Scientist: The site has a single tryptophan, on a strand of the target, a DUF4377 domain-containing protein from Dysgonomonas.

The target sequence is MHKSILALLGIILFLGSCTNNKNVERLTVASDYGACVGVVPQKCLWIKAEGSDQWEFWYSDIEGFNYEPGYEYVLEVKRESVALPAADQSSIKYVLEKVISKTRKQSEGLPM

The starting nanobody is EVQLVESGGGLVQAGGSLRLSCVASGITISSYELAWYRQPPGNERDWVATISRFLTDYADSVKGRFTVSRDNAKNTLYLQMNSLEPEDTATYYCWDGVKKIWGQGTLVTVSS

Folding the sequences together gives this model.
């Protein structure tokens, strides 16, 4: 006895999992700030983007993220377009979606 | 001194293509956030496209027609504009999100 209905239900579940947010990214945040230079000298988060093995400076705010030095984080961050950015404003806003992990450790390989 | 210099603008027929360049001097262009904006005659400066290490994104009006890219060896940001329409007529500016500086712009005129 064949149950074609079970195959349809399986397909529906897979379709749900395949429709993912292209505007959500997983970022690793290092346990300490870096000294960076934007418009002026400032502190920047060190970030690894998903799929990268290199730490890079992060110059934006992440809305809703309360960073605490001494912890390495893995975050899911949503990118939102700013509908009508001012001429001197970033076109992208970053919003914390989820803290995947917060681990008390010293991050390895931070650049000098 | 730090400068961004756009080039590649000009007069083009509707349906045509142009490639804009933005050459940075006095800095290495940021891998963080680089963007193209445009200002149609008599209007405000509008966001067009953004490239960062994490994402590329486009205004809805240019998706599928414009492509932003960069060449780190040449310290240059590009905007490939295909299937140009008269409403694409504007002065195009590049913007660096780390230093928050603008180029002087390059004029694109699309005739029908």
């Amino acid at each position: 006895m064949h149950k074609s209905i079970l195959a349809l239900l399986g397909i529906i579940l897979f379709l749900g999992s395949c429709t993912n947010n292209k505007n959500v990214e997983r970022l690793t945040v290092a346990s300490d700030y870096g000294a960076c230079v934007g418009v002026v000298p400032q502190k920047c988060l060190w970030i690894k983007a998903e799929g990268s093995d290199q730490w890079e400076f992060w110059y934006s705010d992440i809305e809703g993220f309360n960073y605490e030095p001494g912890y390495e984080y893995v975050l899911e961050v949503k990118r939102e377009s700013v509908a009508l950015p001012a001429a001197d404003q970033s076109s992208i806003k970053y919003v914390l979606e989820k803290v995947i992990s917060k681990t008390r450790k010293q991050s390895e390989g931070l650049p000098m | 001194e730090v400068q961004l210099v756009e080039s590649g603008g000009g007069l083009v027929q509707a349906g045509g293509s142009l490639r804009l360049s933005c050459v940075a001097s006095g800095i290495t262009i940021s891998s963080y956030e680089l963007a193209w904006y445009r200002q149609p005659p008599g209007n405000e400066r509008d966001w067009v496209a953004t490239i960062s290490r994490f994402l590329t994104d486009y205004a809805d009006s240019v998706k599928g027609r414009f492509t932003v890219s960069r060449d780190n060896a040449k310290n240059t940001l590009y905007l490939q504009m295909n299937s140009l329409e008269p409403e694409d007529t504007a002065t195009y500016y590049c913007w660096d999100g780390v230093k928050k500086i603008w180029g002087q712009g390059t004029l694109v005129t699309v005739s029908s």

Numbering is sequential, with no antibody scheme. Where does the nanobody sit?

Colleague: CDR2 lies on the strands around that tryptophan, target W58, while CDR1, CDR3 and the framework meet nearby loops. Every structure and binding effect here is computed, not measured. Each round mutates the parent sequence, the best design so far.

Scientist: First come S52T in CDR2 and G97Y in CDR3, where neither old residue makes steady contact. Should I prioritize the pair?

Colleague: Yes, predicted binding rises, and both enter the parent sequence. Y97 rests against target Q89 and S90, while T52 grazes target Y94. The tyrosine plausibly fills space that glycine leaves empty, but neither mutation can take sole credit.

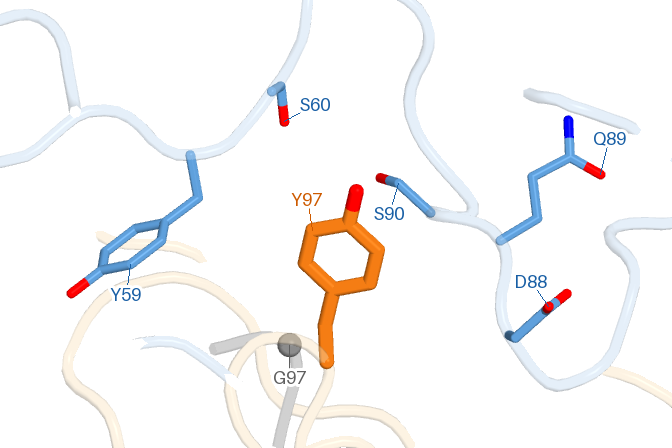
G97Y near target Q89 and S90, with the old side chain gray, the new one orange and target residues blue. The close-ups each come from a single predicted structure, whose polar contacts are dashed; the discussion ignores those that don't recur across predictions.

Scientist: Binder L55 leans on target R79. How would you categorise L55F?

Colleague: Affinity-enhancing, by prediction, so it is carried forward. F55 keeps R79 and also reaches target I92. A flat ring probably suits both the arginine and the greasy isoleucine.

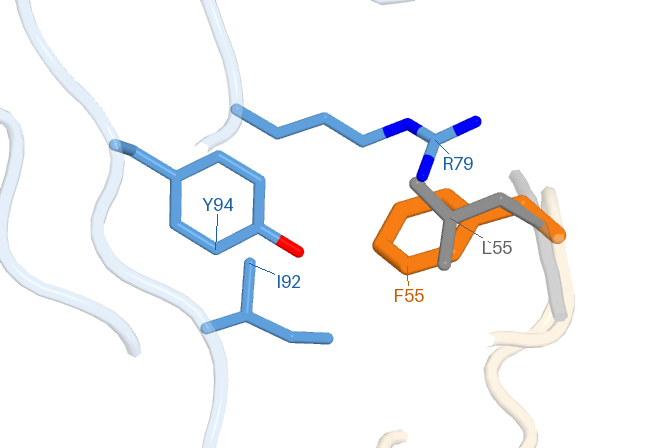
L55F with target R79, I92 and Y94.

Scientist: Binder K99 only brushes target V37, G38 and V39. Is K99N a good or bad idea?

Colleague: Bad idea; predicted binding drops sharply, and the parent sequence stays. No reliable binding arrangement emerges, which such light contacts don't explain.

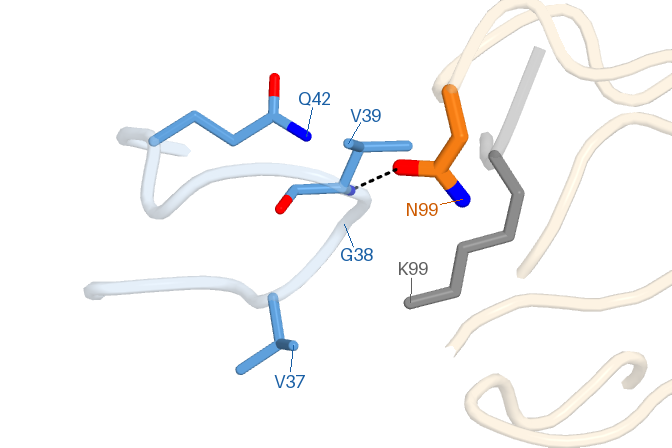
K99N with target V37, G38 and V39.

Scientist: In CDR1, E33 lies against target S90 and hydrogen-bonds to it. Which binds more tightly, E33T or the parent sequence?

Colleague: The parent sequence, by a wide predicted margin. The variant has no convincing placement. Threonine is shorter and uncharged, so it may miss the serine hydroxyl that glutamate reaches.

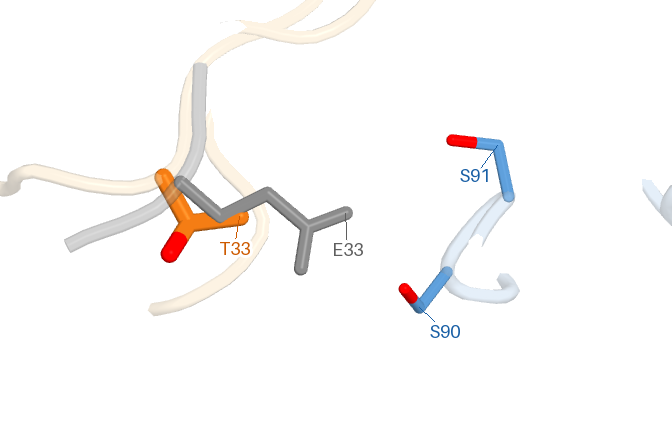
E33T laid onto the earlier design's pose, with target S90 and S91.

Scientist: Binder Y97 touches target S90, and K99 skims target V37 to V39. Should I prioritize Y97T with K99S?

Colleague: No, predicted binding falls steeply, and the complex is too uncertain to read. Both side chains shrink, and either could be responsible.

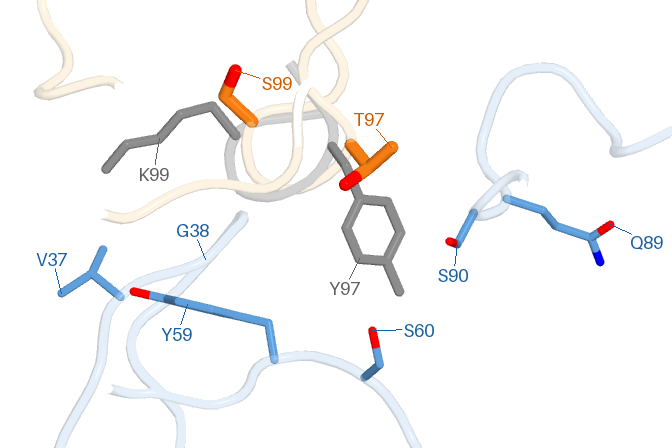
Y97T and K99S with target V37, G38, Q89 and S90.

Scientist: Binder T52 lightly touches target I92 and Y94. What category is T52F?

Colleague: Strongly affinity-reducing in the prediction, with no dependable pose. There may be too little room here for a ring.

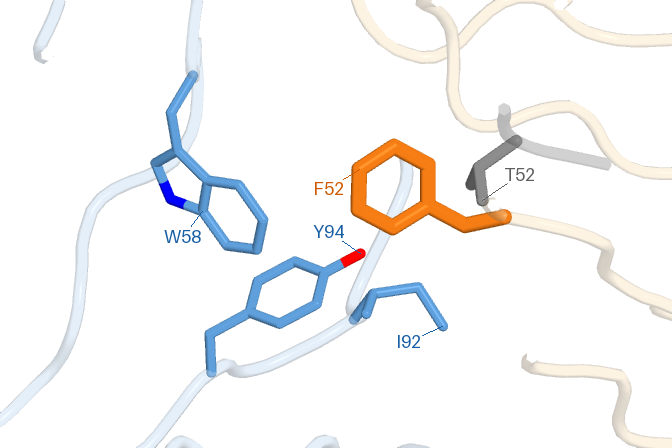
T52F with target W58, I92 and Y94.

Scientist: Binder R53 lies along target E56 and forms a salt bridge with it. Good idea or bad, R53W?

Colleague: Good idea; predicted affinity rises, and it joins the parent sequence. W53 spans target A49, E56 and W58. Covering that patch with a broad ring seems worth more than the salt bridge, for which water competes. Binder D57 also regains a salt bridge with target R79.

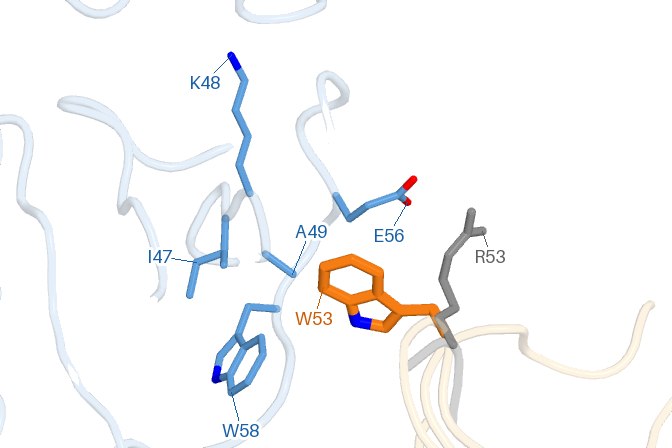
R53W with target A49, E56 and W58.

Scientist: Binder F54 covers target E25, A49 and W58, and K99 now hydrogen-bonds to the target's G38 backbone. How does F54L with K99N compare with the parent sequence?

Colleague: The parent sequence is predicted to bind far more tightly. L54 keeps the same neighbours and N99 bonds to target V39's backbone, but binder Y32 loses target W58 and its hydrogen bonds to S60. K99N already fares poorly alone, so leucine's share is unclear.

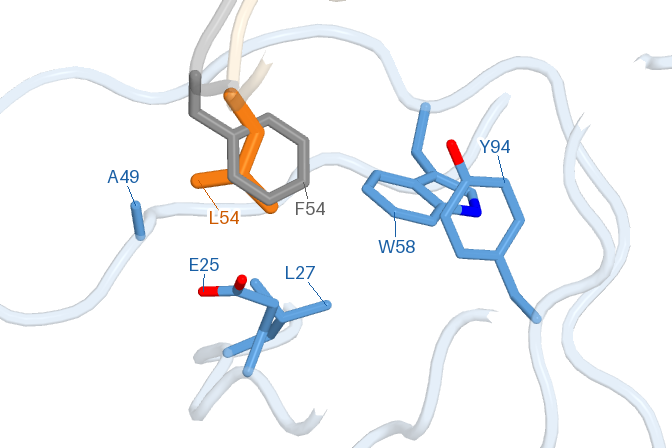
F54L with target E25, A49 and W58.

Scientist: Binder Y32 rests on target W58, Y59 and S60, hydrogen-bonding to S60, while E33 bonds to target S90 and S91. Is Y32I with E33H a priority?

Colleague: No, expected binding falls a long way, with no trustworthy pose. Losing both the tyrosine hydroxyl and the carboxylate could undo the bonds to two loops, though the effects can't be separated.

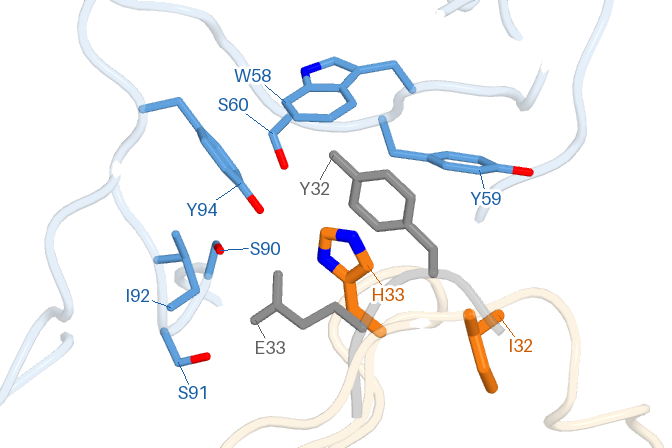
Y32I and E33H laid onto the earlier design's pose, with target W58, S60, S90 and S91.

Scientist: Binder F55 now contacts target R79, I92 and Y94. How would you class F55W?

Colleague: Affinity-reducing, as modelled, so F55 stays. W55 keeps all three and adds a hydrogen bond to Y94, but binder Y32 no longer packs against target S60. The larger ring may nudge the binder out of place.

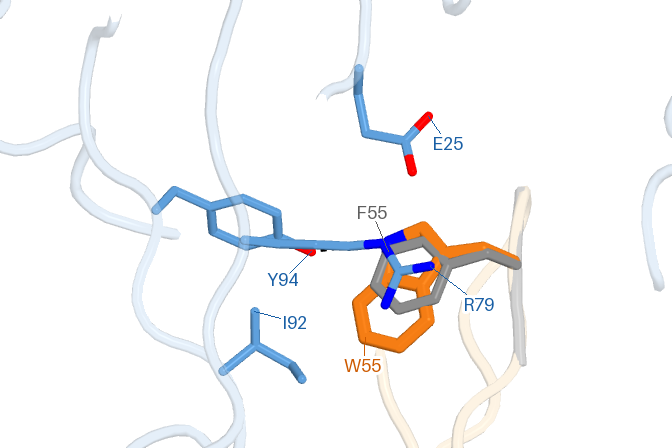
F55W with target R79, I92 and Y94, the old binder laid onto the new pose.

Scientist: Take the same Y32, on target W58 to S60, and F55, on target R79, I92 and Y94. Is Y32M with F55Q a good idea?

Colleague: No, predicted binding drops heavily. M32 keeps its neighbours and adds target Y94, but forms no hydrogen bonds to S60. Q55 bonds to R79 but leaves I92 and Y94. Framework contacts with target S81, A83 and P85 also go. Either lost ring could be the cause.

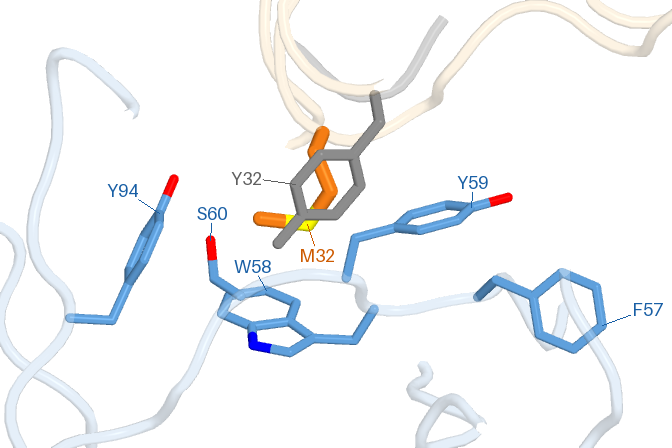
Y32M with target W58, Y59, S60 and Y94.

Scientist: Binder W53 covers target A49, E56 and W58. Which is tighter, W53K or the parent sequence?

Colleague: The parent sequence, by far, in the prediction. K53 forms a salt bridge with E56 but gives up A49 and W58. Again, coverage appears to matter more than charge pairing.

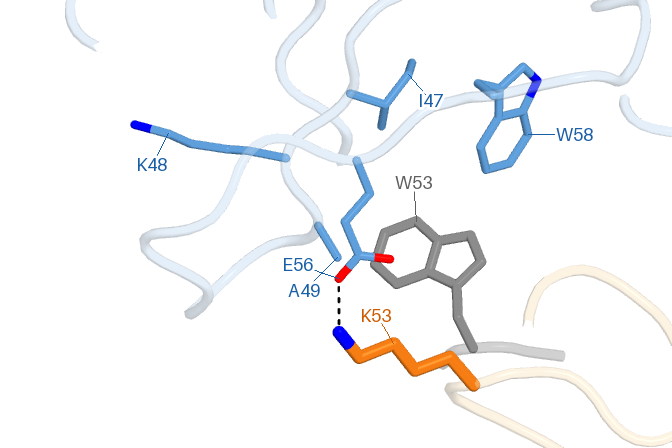
W53K with target A49, E56 and W58.

Scientist: Binder K100 sits against target V39 and D88. Should I prioritize K100M?

Colleague: No particular reason; predicted binding is about the same, and K100 stays. Methionine touches the same pair, suggesting that a long chain serves without the charge.

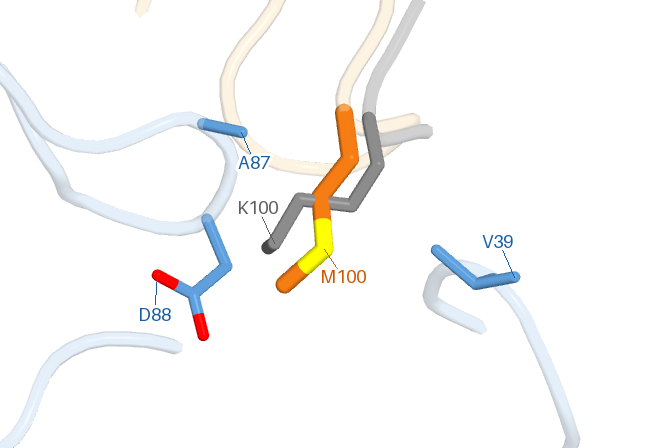
K100M with target V39, A87 and D88.

Scientist: With binder W53 on target A49, E56 and W58, and Y97 on target Q89 and S90, how do you categorise W53R plus Y97Q?

Colleague: Strongly affinity-reducing, by prediction. R53 keeps only E56, restoring the salt bridge, and Q97 keeps only S90. Undoing R53W probably costs something, but the glutamine's part is unresolved.

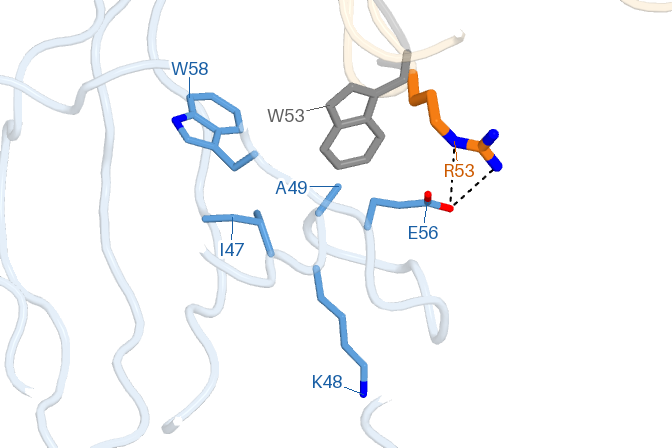
W53R with target A49, E56 and W58.

Scientist: In CDR1, I29 has no steady contact with the target. Good or bad idea, I29L?

Colleague: Neither, really. Predicted binding holds roughly steady, and I29 stays. Leucine makes no steady contact either, so the target probably scarcely senses the swap.

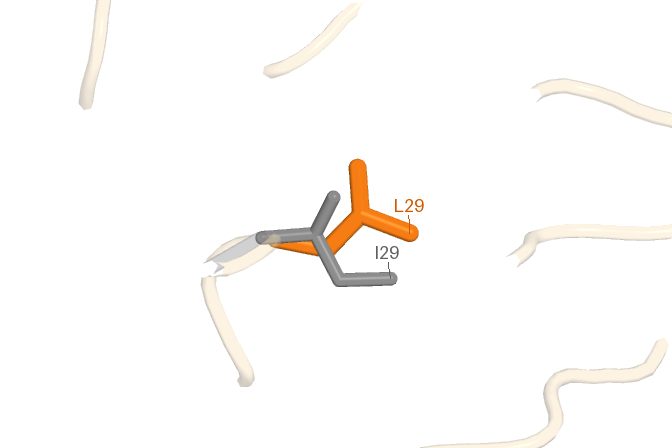
I29L, with no target residue close enough to draw.

Scientist: Binder V98 nestles against target G38 and Y59, and W53 against target A49, E56 and W58. How does W53R with V98Q compare?

Colleague: The parent sequence is expected to bind much more tightly, and the variant finds no credible pose. A polar glutamine may suit valine's niche poorly, but W53R obscures its effect.

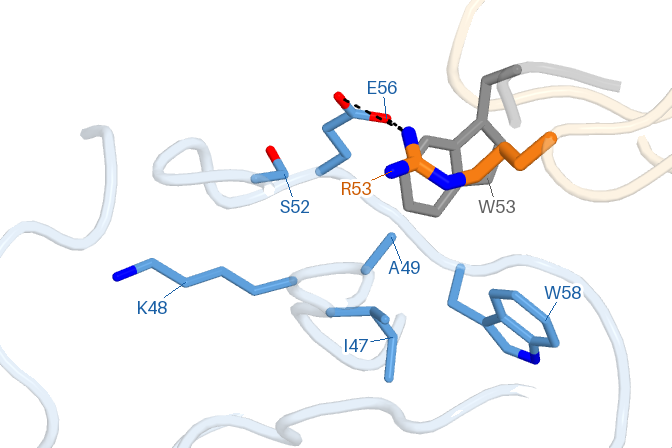
W53R with target A49, E56 and W58.

Scientist: Binder Y32 hydrogen-bonds to target S60, and K99 to the target's G38 backbone. Should I prioritize Y32M with K99N?

Colleague: No, predicted binding falls sharply, and the placement is uncertain. K99N could account for that, so methionine's own effect remains unknown.

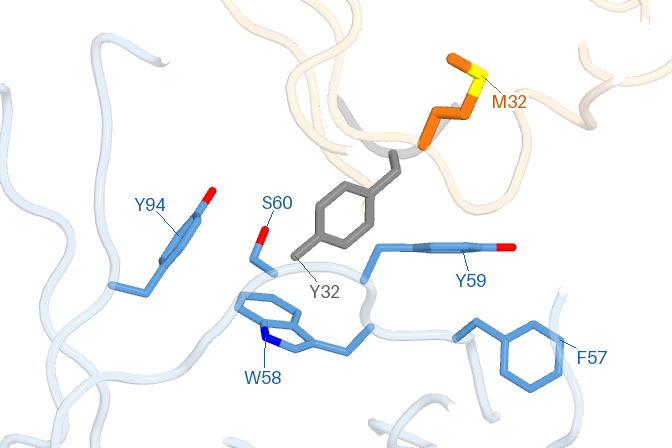
Y32M with target W58, Y59 and S60.

Scientist: Which design is best overall?

Colleague: The one carrying S52T, R53W, L55F and G97Y. It is predicted to bind far better than the start, with a confidently modelled interface.

Its sequence is EVQLVESGGGLVQAGGSLRLSCVASGITISSYELAWYRQPPGNERDWVATITWFFTDYADSVKGRFTVSRDNAKNTLYLQMNSLEPEDTATYYCWDYVKKIWGQGTLVTVSS

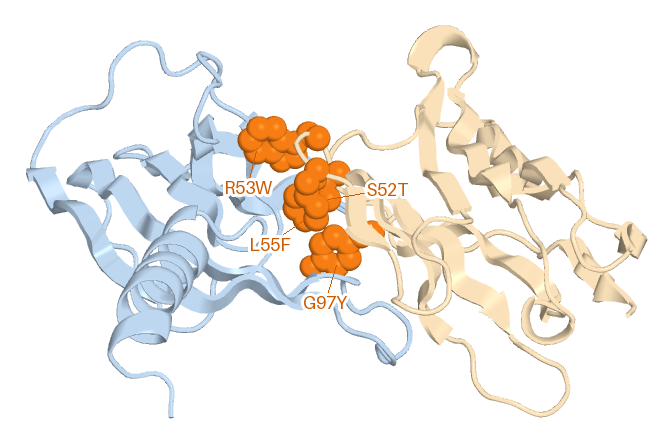
The final complex, target pale blue and binder pale orange, with side chains that differ from the start as orange spheres.

Scientist: So what does this target want from a binder?

Colleague: The predictions favor aromatic coverage of its strands: tryptophan at binder position 53 over target A49, E56 and W58, and phenylalanine at 55 against target R79, I92 and Y94. Binder F54 lies alongside, and D57 pairs with target R79.

On the loops, they favor keeping binder Y32 bonded to target S60, E33 to target S90 and S91, and K99 near target G38. Binder Y97 and V98 add packing, though the evidence for Y32, F54, Y97 and V98 comes only from paired mutations. Binder positions 29 and 100 tolerate the similar-sized swaps tried.

They argue against a bulky ring at 52, tryptophan at 55, threonine at 33, asparagine at 99, and trading the ring at 53 for a positive charge.